Researcher: The binder covers a helix, neighbouring strands and parts of the long C-terminal loop of an AsnC family transcriptional regulator from Cupriavidus.

The target sequence is: MPATADPTLRLDFRLTDDDLLGAMEWVLANARRTGLALQQLRFDASARHLVNATLTAADADRLHLFVRRLGNGMDVEILMADFGEDEPAADGRPGVPAAAEPELALHA

The starting binder, a nanobody, is: QLQLQESGPGLVKPSETLSLTCTVSGGSWSSGGYIWGWIRQPPGKGLEWIGHILFGIFTKYNPSLENRVTISVDTSKNQFSLKLSSVTAADTAVYYCARLGWFSRDSVRILVRGQGTLVTVSS

Backbone model:
């Protein structure tokens, strides 16, 4: 049951400013000020400055606030912000997806 | 249970703007991490993602449509909308609004969708 684990955010974003270190510092300072815990962080300059991060918080509202603050920043482009809240059944069983809707690509 | 319902004109003249509204009911209209989007299916073709909006403010659009598409939210009415400008016959399709989930940073899946509404572009 998800209620037994801290709320978790899987986040992909791109740093769009020439000052990559300053932009990353700003992101991390925001995470710290919002009370988030950093679990995993990967930066790949060769993938157009892609960052993927896993963060946790005491409650989901802090994760939501953090993503909203990032999205308002001029130096960050949010690519994916998965809060784990979209999963269907809460029974926790590994399952075959129901007669699934198709996967839809985000690019033409 | 969460329900989505499309509304808007079923007939639109070429060069005009297609305008649809999705009303969300029967569940929480969350300010959380939900993505709300529009999808269409032209006759005899597969589903095409039009675009979506995260947190009611961060939009992303199908690149093939992005200069003609606007998605917006009216949280006071539990609604979000689609405007597609300068329509042609190629825009004739069944249009669905949907709650979307991330499959990857490059794809989404439909978690819930409306019944769909046919919009015909014709003189």
């Amino acid at each position: 049951m998800p209620a037994t684990a801290d709320p978790t955010l899987r986040l992909d974003f791109r740093l769009t400013d020439d000052d990559l270190l300053g932009a990353m510092e700003w992101v991390l300072a925001n995470a710290r000020r919002t009370g988030l815990a950093l679990q995993q962080l990967r930066f790949d300059a060769s993938a157009r400055h892609l960052v993927n991060a896993t963060l946790t918080a005491a409650d989901a509202d802090r994760l939501h606030l953090f993503v909203r603050r990032l999205g308002n920043g001029m130096d960050v482009e949010i690519l994916m912000a998965d809060f784990g809240e979209d999963e269907p059944a809460a029974d926790g069983r590994p399952g075959v997806p129901a007669a699934a809707e198709p996967e839809l690509a985000l690019h033409a | 249970q969460l329900q989505l319902q499309e509304s808007g004109p079923g007939l639109v003249k070429p060069s005009e703007t297609l305008s649809l509204t999705c009303t969300v009911s029967g569940g929480s209209w969350s300010s959380g991490g939900y993505i709300w989007g529009w999808i269409r299916q032209p006759p005899g073709k597969g589903l095409e993602w039009i675009g979506h909006i995260l947190f009611g403010i961060f939009t992303k659009y199908n690149p093939s449509l992005e200069n003609r598409v606007t998605i917006s939210v009216d949280t006071s009415k539990n609604q979000f909308s689609l405007k597609l400008s300068s329509v042609t016959a190629a825009d004739t399709a069944v249009y669905y609004c949907a709650r979307l989930g991330w499959f990857s940073r490059d794809s989404v899946r439909i978690l819930v969708r409306g019944q769909g509404t046919l919009v015909t572009v014709s003189s």

Modeller: All structures and binding outcomes here come from prediction, not measurement. Numbering runs sequentially along each chain and follows no antibody scheme.

Researcher: Take K60Y/V108K. Binder K60 in CDR2 grazes target L106, while V108 in CDR3 packs against it and hydrogen-bonds, backbone to backbone, with target L104. Is this mutant worse at binding than the start?

Modeller: Yes, it is predicted to be worse, with no reliable pose. Lysine may suit those leucines poorly, though either edit could be responsible.

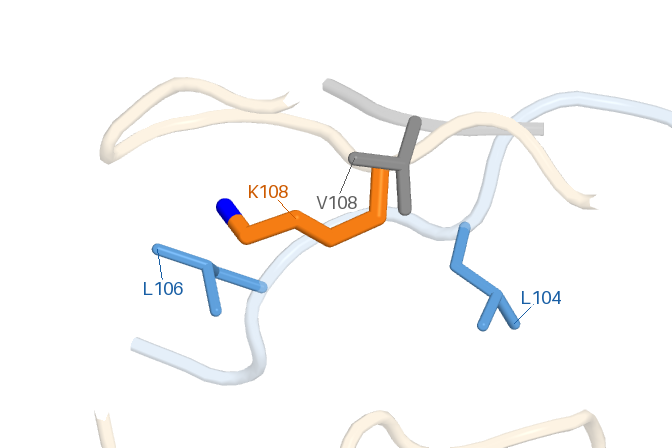
V108K beside target L104 and L106, with the old side chain gray, the new one orange and target residues blue. Dashes in these pictures mark polar contacts in a single prediction; only those that persist from model to model count as bonds in the text.

Researcher: In F55N/W102F/D106L, binder F55 in CDR2 starts against target H64, V67, R68 and F83. In CDR3, W102 covers target M80, A81 and D82, and D106 pairs backbones with target L106. Stronger or weaker?

Modeller: Weaker, by prediction, and without a convincing placement. Shrinking two aromatic side chains probably sacrifices packing.

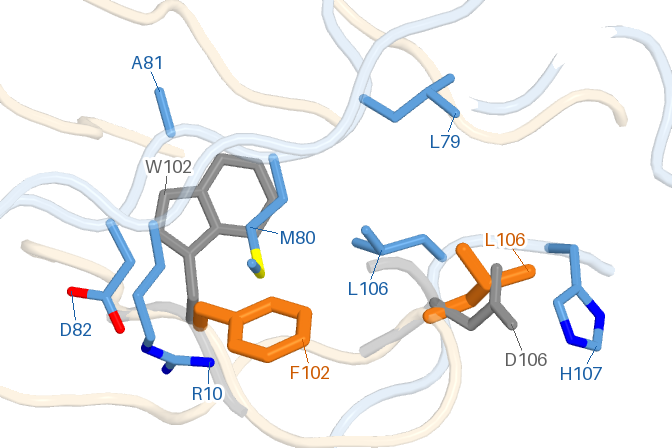
W102F and D106L, laid onto the earlier pose, near target M80, A81 and L106.

Researcher: In CDR2, I57 brushes target N72 and F58 rests on target R68 and G71. L111 in CDR3 meets target D86. Does I57E/F58I/L111R compromise recognition?

Modeller: Yes, predicted recognition is compromised. No dependable pose emerges, so the contacts cannot say why.

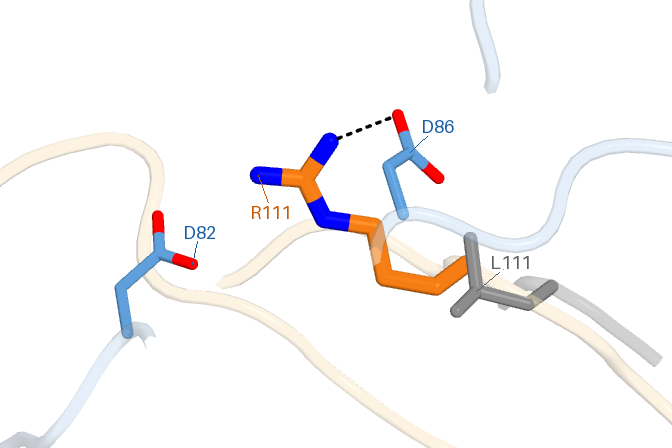
L111R with target D82 and D86.

Researcher: S31 in CDR1 makes a backbone hydrogen bond with target R68. R105 in CDR3 forms a salt bridge with target D12 and lies against L50 and L79, while binder D106 pairs with the target backbone. Is S31I/R105A/D106Y a downgrade?

Modeller: Yes, a predicted downgrade, with the pose uncertain. Alanine offers neither arginine's charge nor its reach, which plausibly contributes.

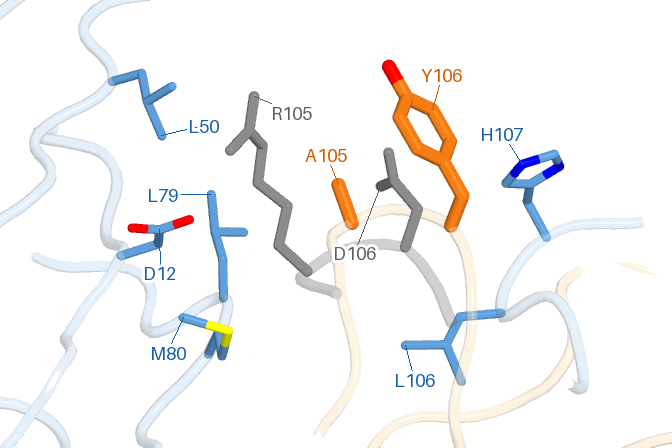
R105A and D106Y, laid onto the earlier pose, near target D12, L50, L79 and L106.

Researcher: In CDR3, G101 hardly reaches target D86, and F103 leans on target E103. Is binding better after G101K/F103R, or not?

Modeller: Better, yes, in the prediction, and both edits carry forward. Binder K101 forms a salt bridge with target D82 and touches E87, while binder R103 stays against target E103. Binder W102 leaves target D82 and shifts its hydrogen bond from the backbone of target A81 to that of L79. Added positive charge probably suits this acidic surface.

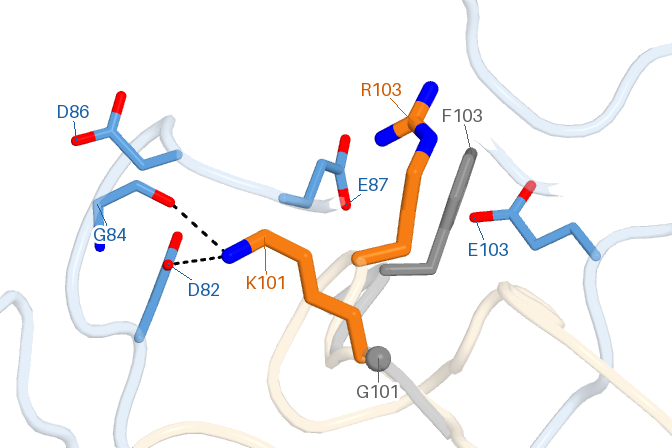
G101K and F103R with target D82, D86, E87 and E103.

Researcher: F55Y/R105Y replaces the binder's ring on the target helix and its salt bridge to target D12. Stronger or weaker than the best design so far?

Modeller: Predicted binding is weaker. Binder Y55 gains a hydrogen bond to target H64 but loses F83. Binder Y105 still touches target D12 and L79, but gives up L50 and the salt bridge. The missing charge pair is a likely cost.

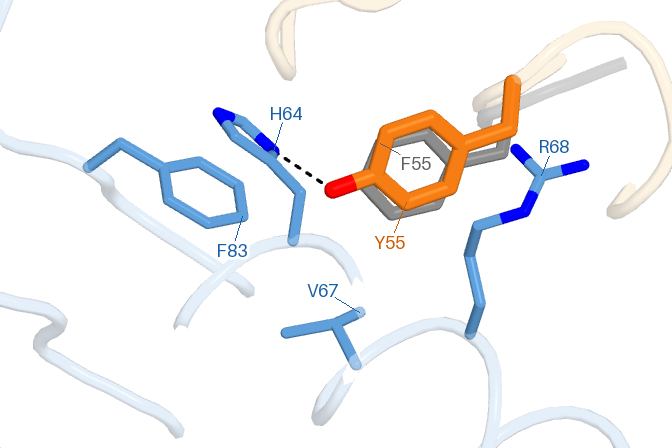
F55Y with target H64, V67, R68 and F83.

Researcher: G32 in CDR1 skims target H64, and binder L111 now just reaches target E87. Does G32Q/L111F compromise recognition?

Modeller: Yes, modelled recognition suffers. Binder Q32 settles against target H64, but F111 only grazes target D86 and P97. Elsewhere, framework I39 loses target L104 and binder K101 loses its bridge to target D82, which may outweigh the gain.

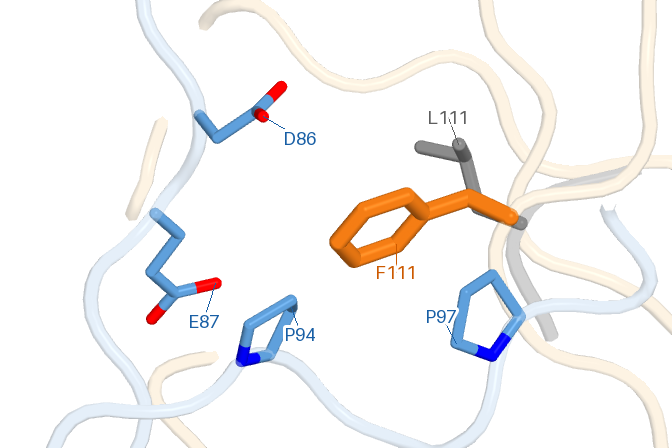
L111F with target D86, E87 and P97.

Researcher: In CDR3, S104 lightly touches target M80, and I110 sits against target E101 and L104. Should S104F/I110L count as a downgrade?

Modeller: Yes, a large predicted downgrade, with no trustworthy pose. Phenylalanine might crowd the target strand, or leucine's different branching might fit the loop poorly.

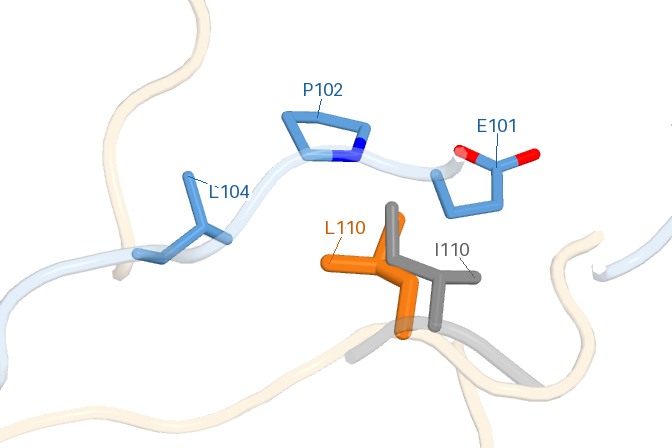
I110L with target E101, P102 and L104.

Researcher: Binder F55 covers the target helix, R103 touches target E103, and D106 pairs with target L106. Is binding better after F55N/R103Y/D106L?

Modeller: No, it is expected to be worse. Binder Y103 retains target E103, and the new leucine keeps the backbone bond while adding target H107. Binder L54 and W102 gain packing on target I78 and L79 respectively. However, binder N55 only skims target V67 and R68, so losing the ring is the likeliest cost.

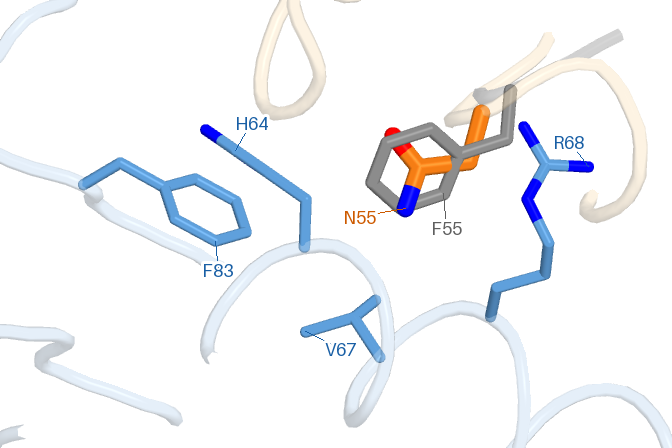
F55N with target H64, V67, R68 and F83.

Researcher: Y34 in CDR1 hydrogen-bonds to the backbone of target D86, and S107 in CDR3 hydrogen-bonds to target E103. Is Y34S/S107R stronger or weaker?

Modeller: Neither; predicted binding is about equal, and the edits are not kept. Binder S34 scarcely reaches target D86, while binder R107 makes a salt bridge with target E103 and bonds to its backbone. Gain and loss may cancel.

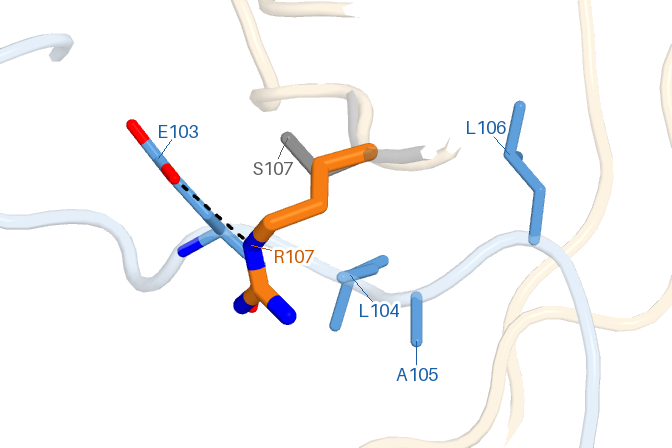
S107R with target E103 through L106.

Researcher: Binder F55 lies on the target helix, while W102 covers target M80 and A81 and bonds to the L79 backbone. Does F55Q/W102I compromise recognition?

Modeller: Yes, severely in the prediction, which cannot place the binder with confidence. Neither replacement has the broad, flat face that these patches seem to favor.

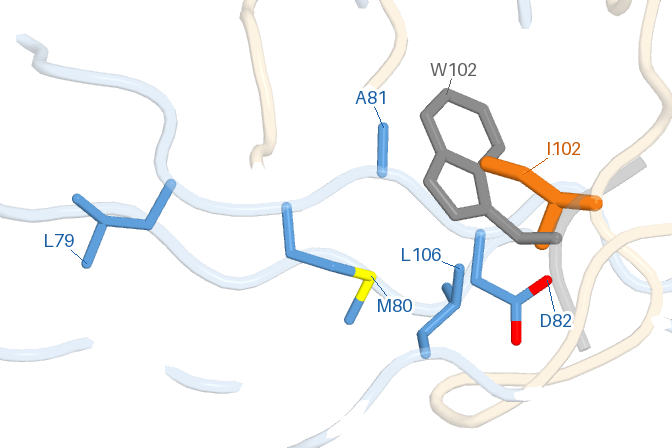
W102I with target L79 through D82.

Researcher: F55Y/F58I/R103Y alters both binder rings on the target helix, plus the contact with target E103. Is it a downgrade?

Modeller: No, the computed result is essentially a lateral move, and it is not carried forward. Binder Y55 hydrogen-bonds to target H64 but loses F83, binder I58 touches only target G71, and Y103 stays on target E103. Keeping a six-membered ring at position 55 may preserve enough packing.

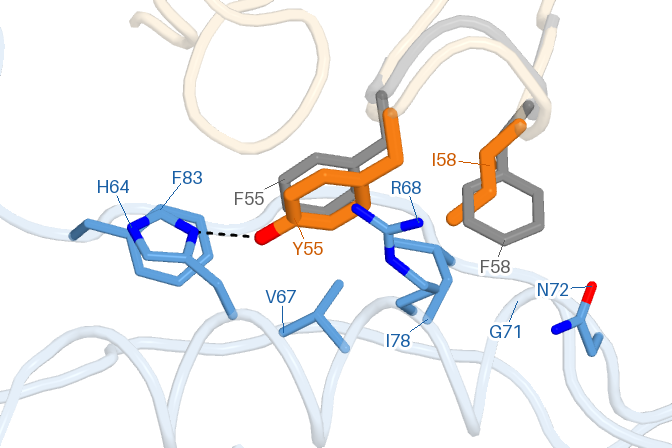
F55Y and F58I with target H64, V67, R68 and G71.

Researcher: F55H/S107Y changes that same binder ring and the serine bonded to target E103. Is this mutant worse at binding?

Modeller: Yes, worse as modelled, and its pose is unresolved. Histidine is smaller and more polar than phenylalanine, and tyrosine may be awkward in the serine's place. Either could matter.

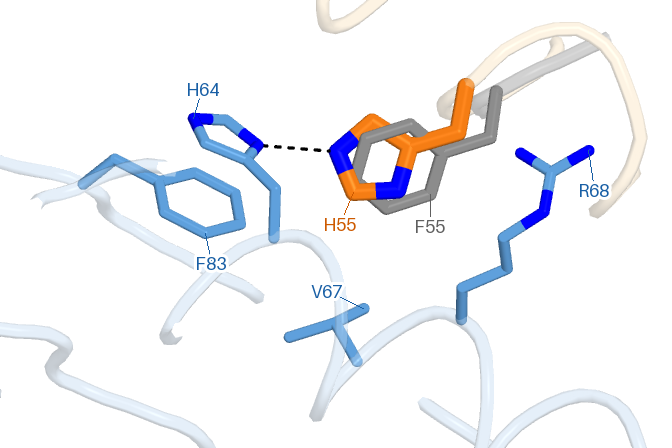
F55H with target H64, V67, R68 and F83.

Researcher: Binder F58 rests on target R68 and G71, R103 meets target E103, and L111 brushes target E87. Is F58I/R103N/L111N stronger or weaker?

Modeller: Stronger, by prediction, making it the best design so far. Binder I58 fits against target V67, G71 and I78, and binder I57 gains target R68. Binder N103 keeps target E103, while N111 has no stable partner. Improved hydrophobic packing may outweigh the salt bridges lost from binder K101 and R109 to target D82 and E87. Still, F58I also appears in mutants that bring no gain, so it cannot take sole credit.

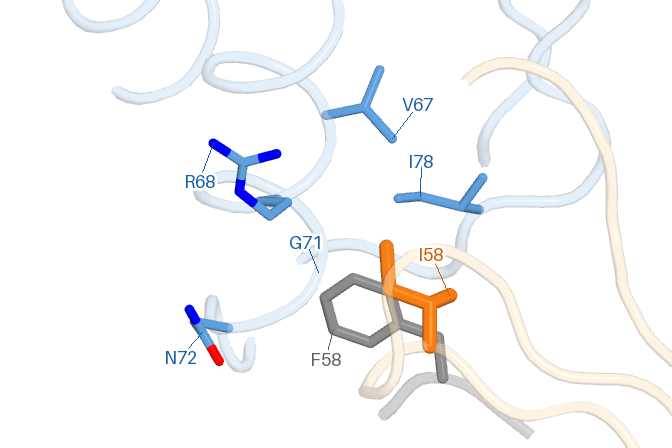
F58I with target V67, R68, G71 and I78.

Researcher: Binder I58 now occupies that patch, and S107 still bonds to target E103. Does I58L/S107E compromise recognition?

Modeller: Yes, predicted recognition falls sharply, leaving no credible pose. Glutamate probably repels target E103, and leucine may fit the patch less well.

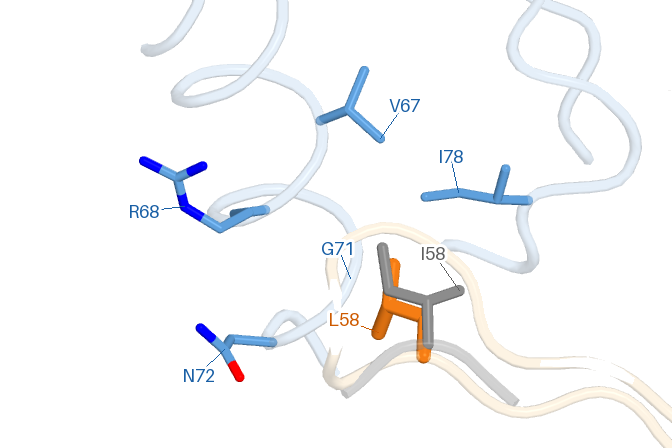
I58L, laid onto the earlier pose, near target V67, G71 and I78.

Researcher: Binder I57 touches target R68, W102 lies along the target strand, and R105 holds target D12, L50 and L79. Is I57Y/W102F/R105I a downgrade?

Modeller: Yes, a large one in the prediction, with no settled placement. Phenylalanine lacks tryptophan's hydrogen-bond donor and isoleucine cannot form a salt bridge, so two likely anchors may go together.

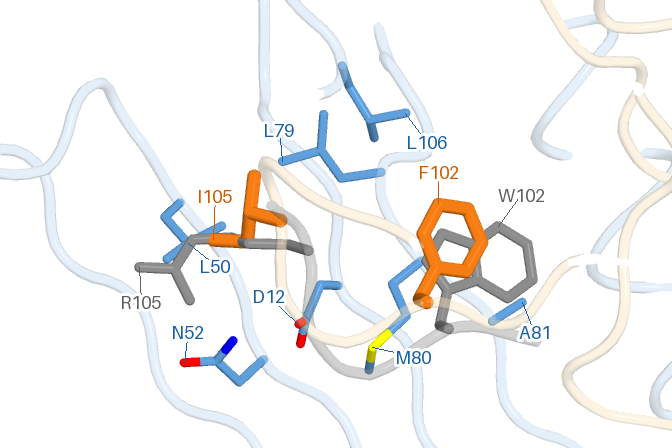
R105I and W102F with target D12, L50, L79 and M80.

Researcher: Binder K101 now bridges to target D86 and bonds to the E85 backbone, while binder W102 engages target L79 through A81. Is binding better after K101N/W102V, or not?

Modeller: It is predicted to be far worse, and the pose is unreliable. Losing both the charge and the large ring probably loosens the hold of CDR3.

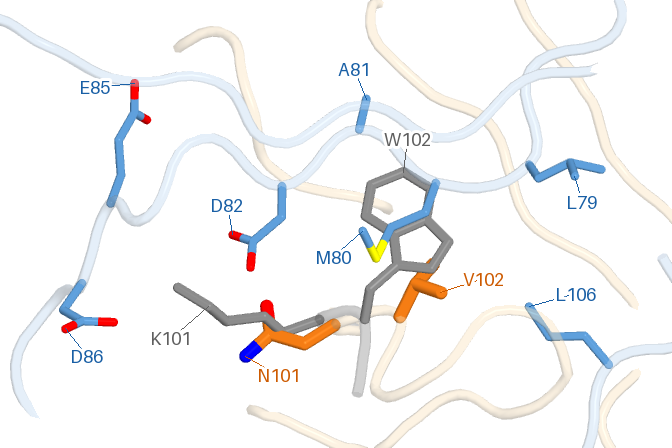
W102V and K101N, laid onto the earlier pose, near target M80, A81, E85 and D86.

Researcher: W29 in CDR1 has no lasting target contact. In CDR3, R99 bridges to target E87 and N103 touches target E103. Is W29V/R99K/N103R worse at binding than the best design so far?

Modeller: No, it is predicted to be better, and the edits are kept. Binder K99 bridges to target D86, R103 adds a salt bridge to target E103, and V29 still lacks a steady partner. Binder W102 gains packing on target L79 and D82, and its hydrogen bond returns to the target A81 backbone. Charge pairing and a better seated tryptophan plausibly help, though no edit is isolated.

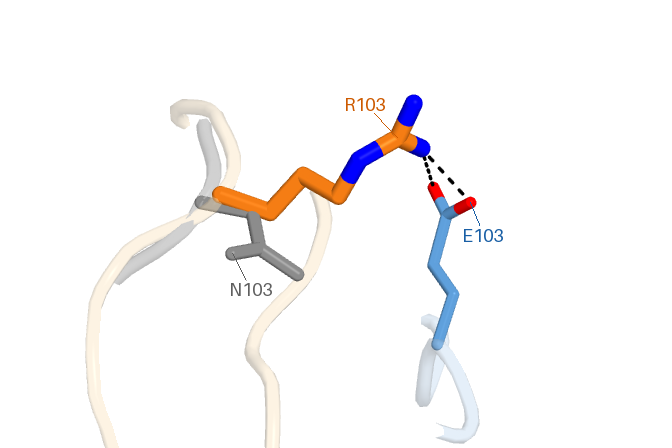
N103R with target E103.

Researcher: Which design is best overall?

Modeller: That last mutant, which differs from the start by W29V/F58I/R99K/G101K/F103R/L111N. Its predicted binding is far better than the start's, with moderate confidence in the interface.

Its sequence is: QLQLQESGPGLVKPSETLSLTCTVSGGSVSSGGYIWGWIRQPPGKGLEWIGHILFGIITKYNPSLENRVTISVDTSKNQFSLKLSSVTAADTAVYYCAKLKWRSRDSVRINVRGQGTLVTVSS

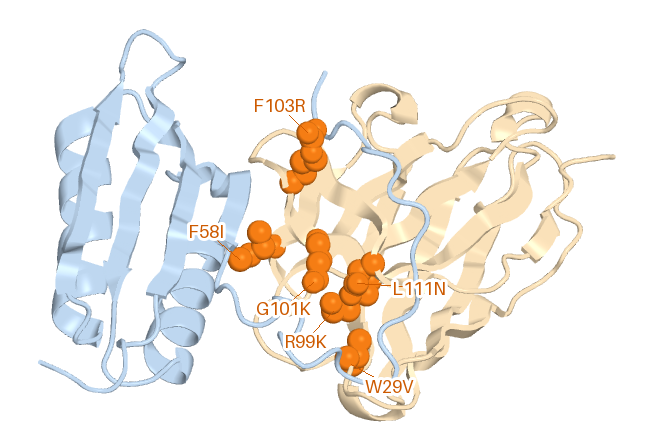
The final complex, with the target pale blue, the binder pale orange and side chains that differ from the start as orange spheres.

Researcher: What does this target want from a binder?

Modeller: The predictions favor hydrophobic packing on the target's helix and strand: phenylalanine at binder position 55, isoleucine at 58 in this final context, and tryptophan at 102, which both packs and donates a hydrogen bond. They also favor positive side chains facing the acidic residues, with binder R105 at target D12, binder K99 and K101 at target D86, and binder R103 at target E103, although position 103 accepts other residues. Along the target's tail, binder D106 and V108 pair with the backbone, while framework I39, L47 and W49 cover target P102, L104 and L106.

They disfavor smaller polar residues at binder position 55, replacing W102 or R105, and probably glutamate at 107, lysine at 108 and the S104F/I110L pair. Since every mutant combines edits, each single-position preference remains an inference.